Side-chain changes in a minibinder against a fish Ig-like domain

The starting design is a helical minibinder of 93 residues that rests its third and fourth helices on the strands and neighbouring loops of its target, an Ig-like domain-containing protein from Percomorphaceae. The structures and all effects on binding come from computational prediction, not measurement.

Target sequence: MASFSPLFPGLTAGDSISPDQDQLTGTEGKSVTMKCNYQTNYSHPWLYWYKQESDIQAPQFILWKGAKNSTRELIPDKQYESRTTDTSTELIIRELTLADTALYYCALETAQ

Starting design: LAELYRKLEKKALKVVKLAKKMQKGYSKKLYKEAEKIIKKMEKLAKSSSAAQLPMMARASMFMQAKSPDQMLETAEAFADRFKELAEHAEKNQ

The predicted pose of the binder on its target:
């Protein structure tokens, strides 16, 4: 059973990002989808997902995907997929294992 | 701010060049040279008050690169991003 907890970095005024759910569980061998909702006036936001396996380890990057006018993405590990809309980003983890149990973070990057 | 993004763009482009060389023939020397530049990028981002830059995630991304192909893809994406951010900052100044 894998558990997921999206977390938020600080953001500037007018920009926001928040998870749909505080915790998700999934079944080994199946997929799970995590979702964060965001708001920004920037035309080329990038939405990041990263994973933290323990309190004392630095978060590890999973992927980023552009939204709005940005169509770029970088998803090095094909176990992961992402979808973005003008107001949301999703992380899809395929073929779950116990090793996928972690804290997962979403982050919004705008032109600061 | 635009100057910070332009400096980061230049460093990312240097990593692109090194990654392309490693695609033609891997070398520990080339990898360590690229690693030095990535650490300089991290230090440069930390020296600004731009806490909103997700530089921890970016540093982790380079450290997770398992091949010259992944390093190249990462560096090209960041060079493009820093160029875009610099251009946006210049238009809004």
């Amino acid at each position: 059973m894998a558990s997921f907890s999206p977390l938020f970095p600080g953001l500037t005024a007018g920009d926001s990002i928040s998870p749909d759910q505080d915790q998700l569980t999934g079944t080994e061998g199946k997929s799970v989808t995590m979702k964060c909702n965001y708001q920004t006036n920037y035309s080329h936001p990038w939405l990041y997902w990263y994973k933290q396996e323990s309190d004392i380890q630095a978060p590890q990057f999973i992927l980023w995907k552009g939204a709005k006018n940005s169509t770029r993405e970088l998803i090095p590990d094909k176990q992961y997929e992402s979808r973005t809309t003008d107001t949301s980003t999703e992380l899809i983890i395929r073929e779950l294992t116990l090793a996928d149990t972690a804290l997962y973070y979403c982050a919004l990057e705008t032109a600061q | 701010l635009a100057e910070l993004y332009r400096k980061l763009e230049k460093k990312a482009l240097k990593v692109v060049k090194l990654a392309k060389k490693m695609q033609k023939g891997y070398s520990k020397k080339l990898y360590k040279e690229a690693e030095k530049i990535i650490k300089k990028m991290e230090k440069l981002a930390k020296s600004s008050s731009a806490a909103q830059l997700p530089m921890m995630a970016r540093a982790s991304m380079f450290m997770q690169a398992k091949s010259p192909d992944q390093m190249l893809e990462t560096a090209e994406a960041f060079a493009d991003r820093f160029k875009e951010l610099a251009e946006h900052a210049e238009k809004n100044q």

On the binder's third helix, Pro54 and Arg58 meet target Tyr48 and Glu109, while Met61 lies against target Phe61 and Trp64. On the fourth, Phe78 and Arg81 cover target Trp46, Asp80 pairs with target Arg72, and His88 reaches target Tyr42 and Ala111. Each variant mutates the parent sequence, the best binder design so far, and is compared with it.

Leu1→His + Met61→Trp + His88→Val leaves computed binding about level. Leu1 has no lasting target contact, but the other two mutations put a bulky ring and a short branched side chain into the interface. The variant has no reliable pose to show how they fit, and the parent stays.

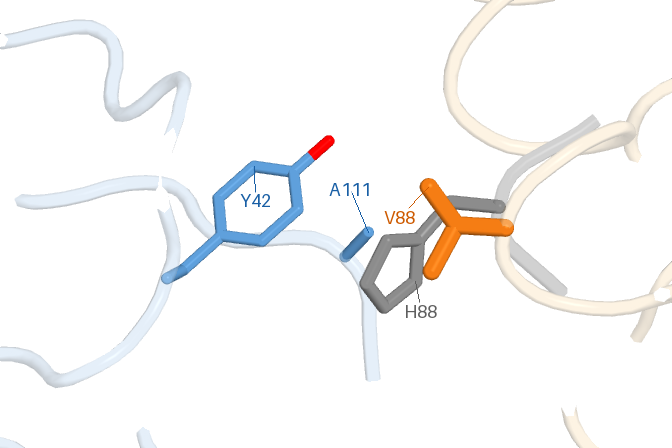
His88→Val beside target Tyr42 and Ala111, with the old side chain gray, the new one orange and target residues blue. Only one of the repeated predictions is pictured each time, with dashes for its possible hydrogen bonds; the description keeps to bonds found in a majority of the models.

Tyr5→Ala also makes little difference to predicted binding and is not kept. This first-helix tyrosine only grazes target Gln112, so it may have little to lose, although the variant's placement is uncertain.

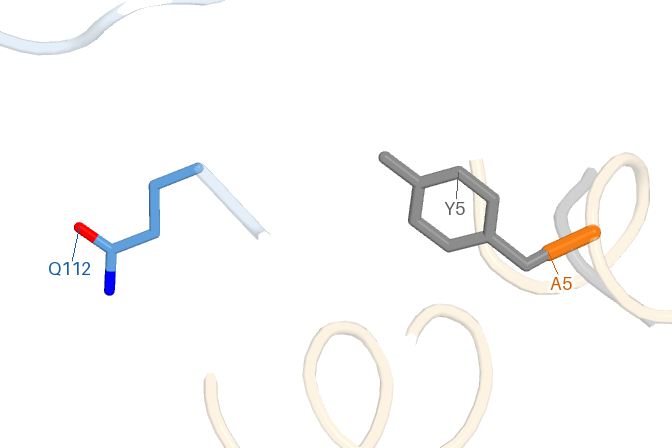
Tyr5→Ala near target Gln112.

With Arg81→Asp + Leu85→His + His88→Met, computed binding goes down, and no dependable pose emerges. In the parent, Arg81 forms a salt bridge with target Glu109 and hydrogen-bonds to the backbone there and at target His44. A short, acidic aspartate could repel Glu109, though changing two side chains on target Ala111 may also contribute.

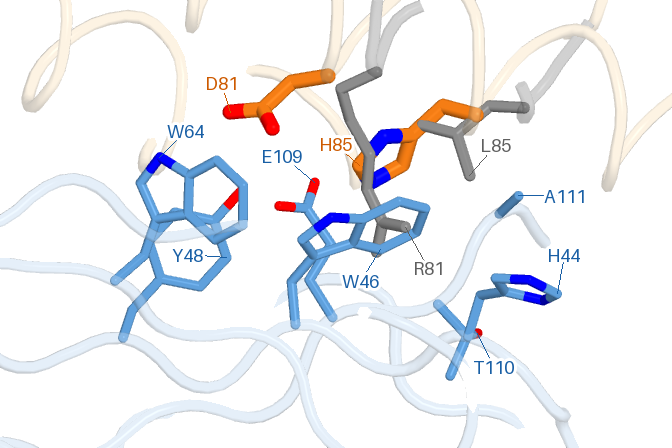
Arg81→Asp + Leu85→His among target His44, Trp46, Glu109 and Ala111.

Tyr5→Ser + Gln52→Thr + Ala57→Ile is a poorer predicted binder. Tyr5 and Gln52 merely brush target Gln112, and Ala57 sits lightly against target Tyr50 and Phe61. Isoleucine might crowd that space, but without a settled pose the cause remains open.

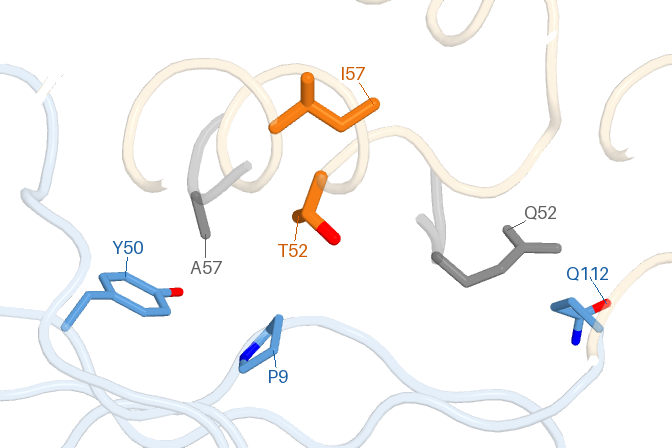
Gln52→Thr + Ala57→Ile near target Pro9, Tyr50 and Gln112, with the variant laid onto the earlier pose.

Ala77→Leu + Phe78→His + Glu84→Asp leaves computed binding essentially unchanged. The binder shifts, and Leu77 meets target Trp46 and Arg72 where alanine met Trp64. His78 hardly reaches target Trp46, the shorter Asp84 loses target His44, and the salt bridge from binder Asp80 disappears. Gains and losses may cancel, and the parent is retained.

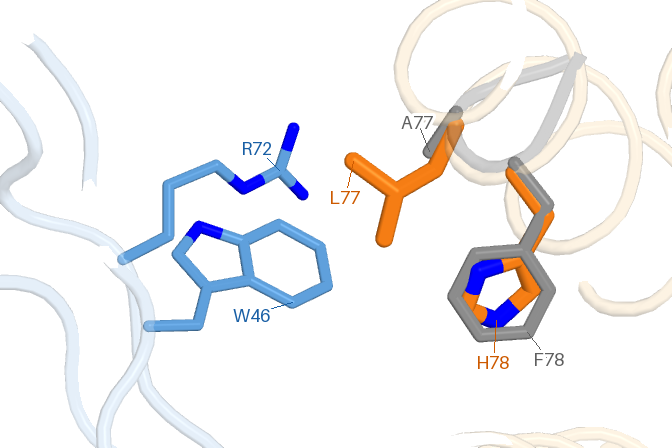
Ala77→Leu + Phe78→His beside target Trp46 and Arg72, with the old binder laid onto the new pose.

Gln70→Leu is a better predicted binder and becomes the parent sequence. On the fourth helix, glutamine skims target Pro76, whereas leucine skims target Leu74. A nonpolar side chain plausibly suits this hydrophobic edge, though such light contact explains little.

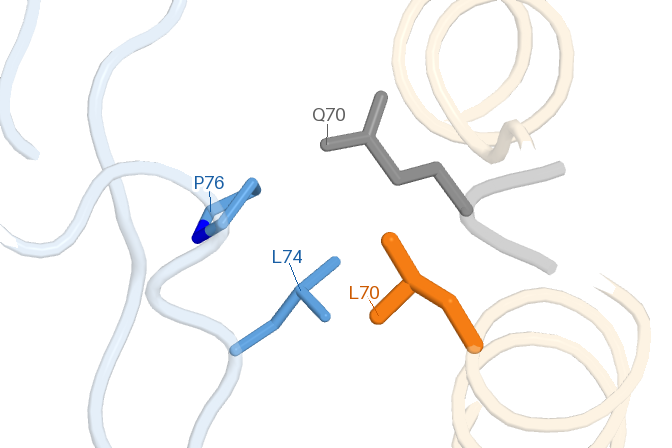
Gln70→Leu near target Leu74 and Pro76.

With Lys14→Glu + Met61→Leu + His88→Tyr, computed binding goes up sharply, and all three mutations are carried forward. Binder position 14 stays clear of the target, and Leu61 keeps methionine's contacts in the parent, target Phe61 and Leu74. Tyr88 still lies against target Tyr42 and Ala111 but adds a hydrogen bond to the backbone of target Asn41. The longer, hydroxyl-bearing ring is an appealing explanation, but this variant does not isolate it.

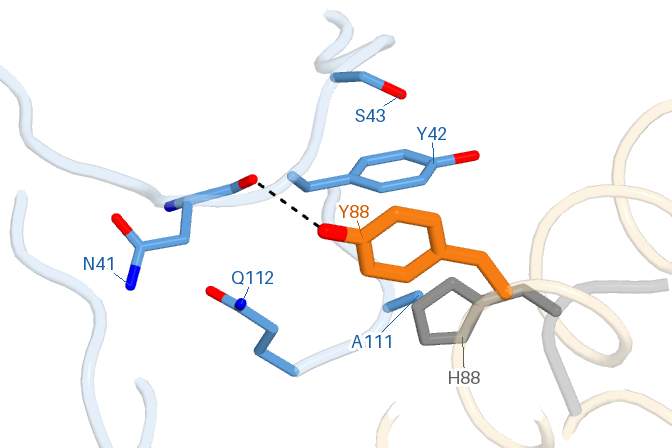
His88→Tyr among target Asn41, Tyr42 and Ala111.

Leu53→Ser + Pro54→Tyr + Tyr88→Asn is a much poorer predicted binder, with no trustworthy pose. In the parent, Leu53 rests on target Tyr50 and Ala107, and Pro54 on target Tyr48 and Glu109. Shrinking positions 53 and 88 while enlarging 54 may disturb both helices' fit at once.

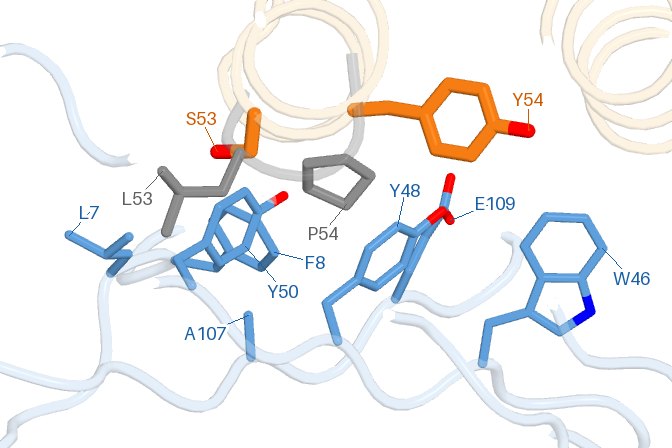
Leu53→Ser + Pro54→Tyr near target Tyr48, Tyr50, Ala107 and Glu109.

Glu35→Lys makes computed binding go down steeply. Neither side chain at this second-helix position holds a target contact. Elsewhere, binder Leu1, Tyr5 and Leu53 lose contacts while Asp80 and Arg81 gain polar ones, but these distant changes do not explain why the charge reversal costs so much.

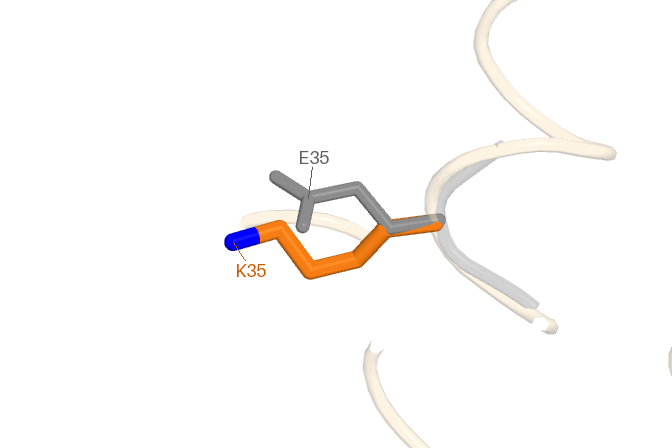
Glu35→Lys, with the old binder laid onto the new pose and no target residue close enough to draw.

Pro54→His is a far poorer predicted binder. Histidine gains a hydrogen bond to target Glu109 but gives up proline's packing against target Tyr48. The binder shifts, and its Leu1 and Tyr5 lose contacts with the target's terminal loop. Compact proline seems to fit here better than a larger polar ring.

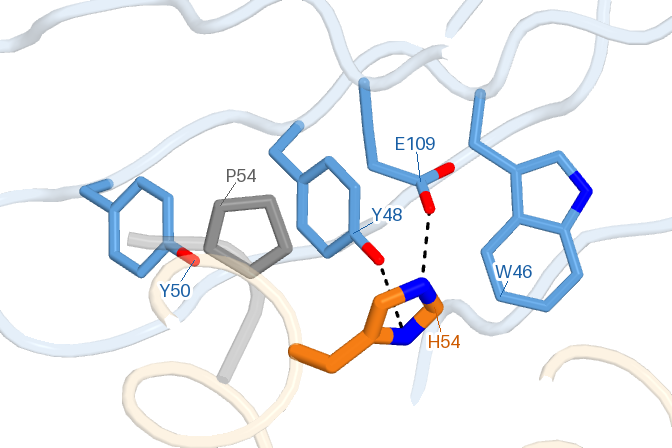
Pro54→His beside target Tyr48 and Glu109.

For Tyr88→Leu, computed binding goes down markedly and the pose becomes uncertain. Leucine offers neither an aromatic face for target Tyr42 nor a hydrogen bond to target Asn41, suggesting that hydrophobicity alone is insufficient.

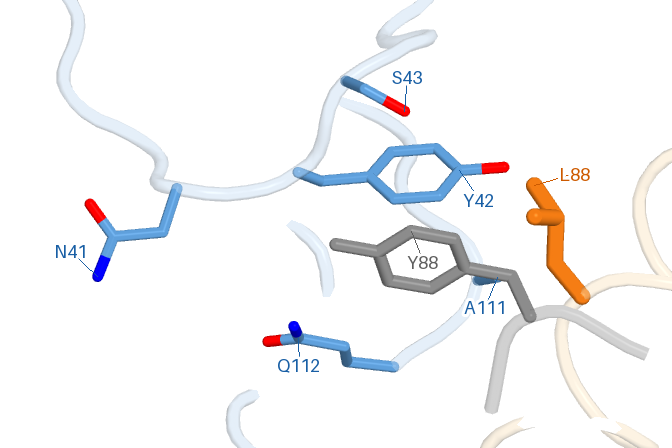
Tyr88→Leu near target Asn41, Tyr42 and Ala111.

Leu53→Arg + Pro54→Gln + Arg58→Phe is also a much poorer predicted binder. In a shifted pose, Arg53 forms a salt bridge with target Glu109, and Gln54 hydrogen-bonds to target Tyr48 and Glu109. Phe58 loses arginine's bonds to those same residues. The new polar links apparently fail to repay the lost packing and bonds.

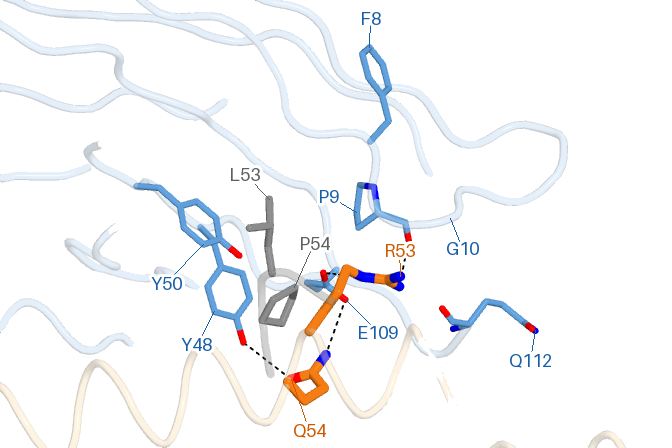
Leu53→Arg + Pro54→Gln near target Tyr48, Tyr50, Glu109 and Gln112.

Tyr88→Val sends computed binding down by a wide margin. Valine still touches target Tyr42 and Ala111, but the hydrogen bond to target Asn41 is gone and the binder moves. A short side chain probably cannot fill tyrosine's place.

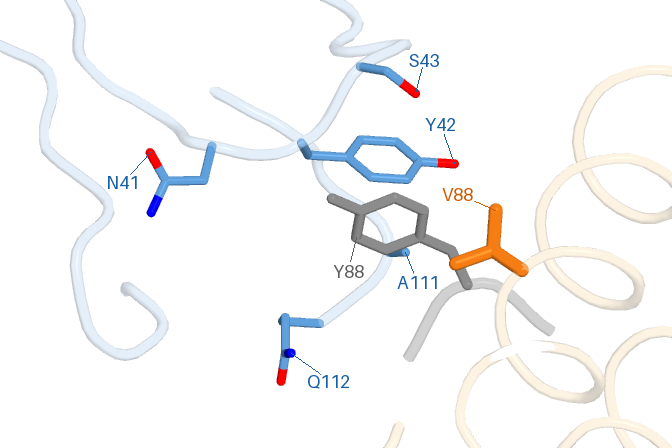
Tyr88→Val near target Asn41, Tyr42 and Ala111.

Tyr88→Glu is likewise a far poorer predicted binder. Glutamate keeps contact with target Tyr42 and Ala111 but misses the Asn41 backbone. Together with leucine and valine, it points to a need for tyrosine's ring, its hydroxyl or both.

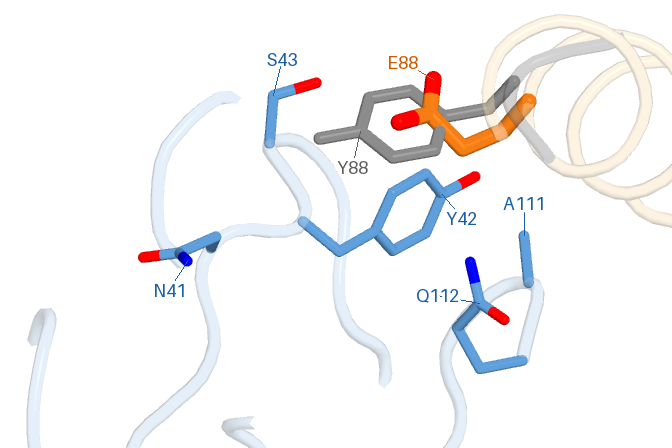
Tyr88→Glu near target Asn41, Tyr42 and Ala111.

With Glu9→Gln + Glu35→Lys + Arg58→Met, computed binding goes up, and this variant becomes the parent sequence. None of the new side chains has a lasting target contact, and Met58 surrenders arginine's bonds to target Tyr48 and Glu109. The binder shifts, however, and its Leu53 now packs against both, as well as target Phe61. This repacking may account for the gain, which cannot be assigned to one mutation. Glu35→Lys, so costly alone, is tolerated in this company.

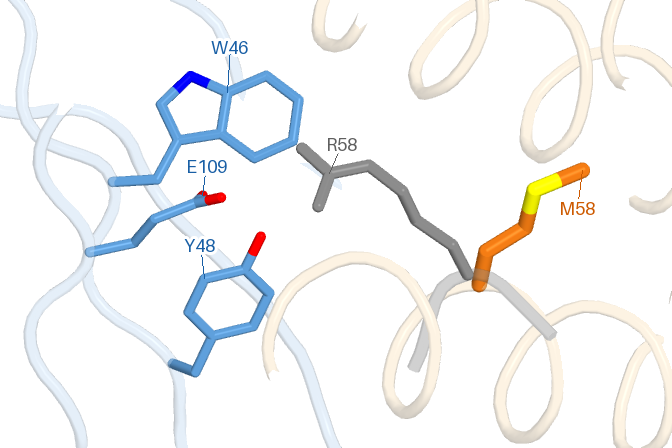
Arg58→Met near target Trp46, Tyr48 and Glu109.

Pro54→Gln + Ser60→Val + Leu61→Phe is a much poorer predicted binder. Gln54 gains a hydrogen bond to target Glu109, while Val60 loses serine's bond to the backbone of target Phe61. The binder's new Phe61 spreads across target Tyr48, Trp64, Leu74 and their neighbours, yet binder Leu53 loses much of its packing. Broader contact at one position may come at another's expense.

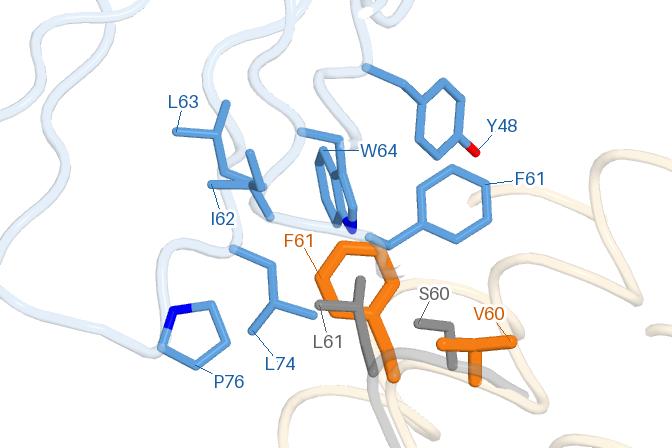
Ser60→Val + Leu61→Phe among target Tyr48, Phe61, Trp64 and Leu74.

With Leu53→Arg + Thr74→Ser + Ala77→Arg, computed binding goes down heavily. Arg53 retains only target Glu109 from leucine's largely hydrophobic surroundings, and Ser74 loses threonine's contact with target Leu74. Arg77 still meets target Trp64 and gains a backbone hydrogen bond, but brings positive charge close to target Arg72. Both lost packing and repulsion could contribute.

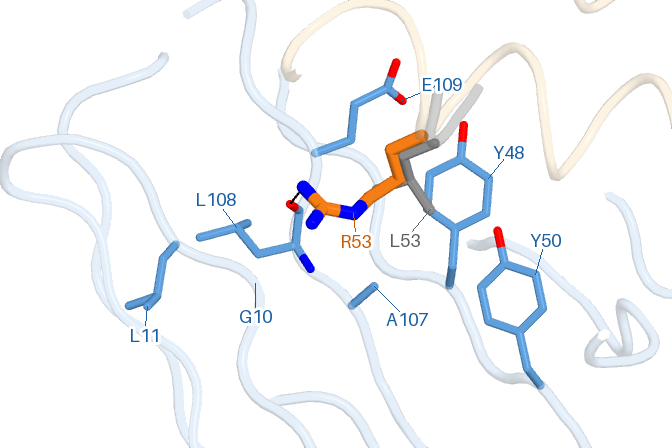
Leu53→Arg near target Tyr48, Ala107 and Glu109.

The best design overall carries Glu9→Gln + Lys14→Glu + Glu35→Lys + Arg58→Met + Met61→Leu + Gln70→Leu + His88→Tyr. It is a far better predicted binder than the start, with a confidently modelled interface.

Final design: LAELYRKLQKKALEVVKLAKKMQKGYSKKLYKEAKKIIKKMEKLAKSSSAAQLPMMAMASLFMQAKSPDLMLETAEAFADRFKELAEYAEKNQ

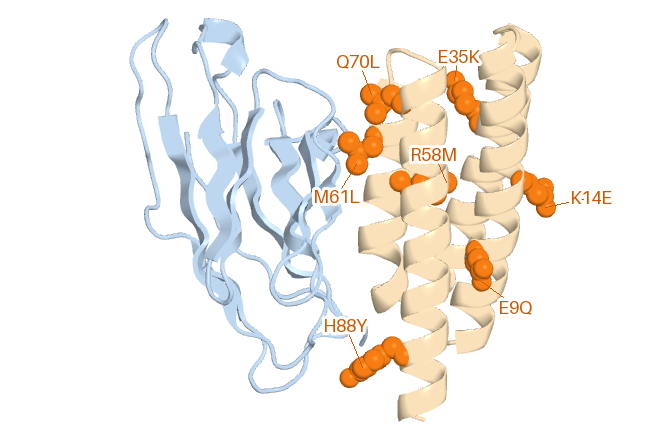
The final complex, with the target pale blue, the binder pale orange and side chains that differ from the start as orange spheres.

Against this target, the predictions favor nonpolar packing supported by selected polar bonds. On the binder's third helix, they favor leucine at 53 among target Phe8, Tyr48, Phe61 and Ala107, compact residues at 54 and 57, serine at 60 for the backbone of target Phe61, and leucine at 61. On the fourth, they favor leucine at 70 by target Pro76 and arginine at 81 against target Trp46 and Glu109. The clearest preference is for tyrosine at 88 against target Tyr42 and Ala111, although its bond to Asn41 is absent from the final model. Apart from positions 54, 70 and 88, these preferences rest on combined mutations.

The predictions disfavor larger residues at binder position 54 and nonaromatic replacements for Tyr88 and, less certainly, polar residues at 53, an acid near target Glu109 or a base near target Arg72. An added hydrogen bond or salt bridge does not ensure better computed binding, particularly when it displaces existing packing.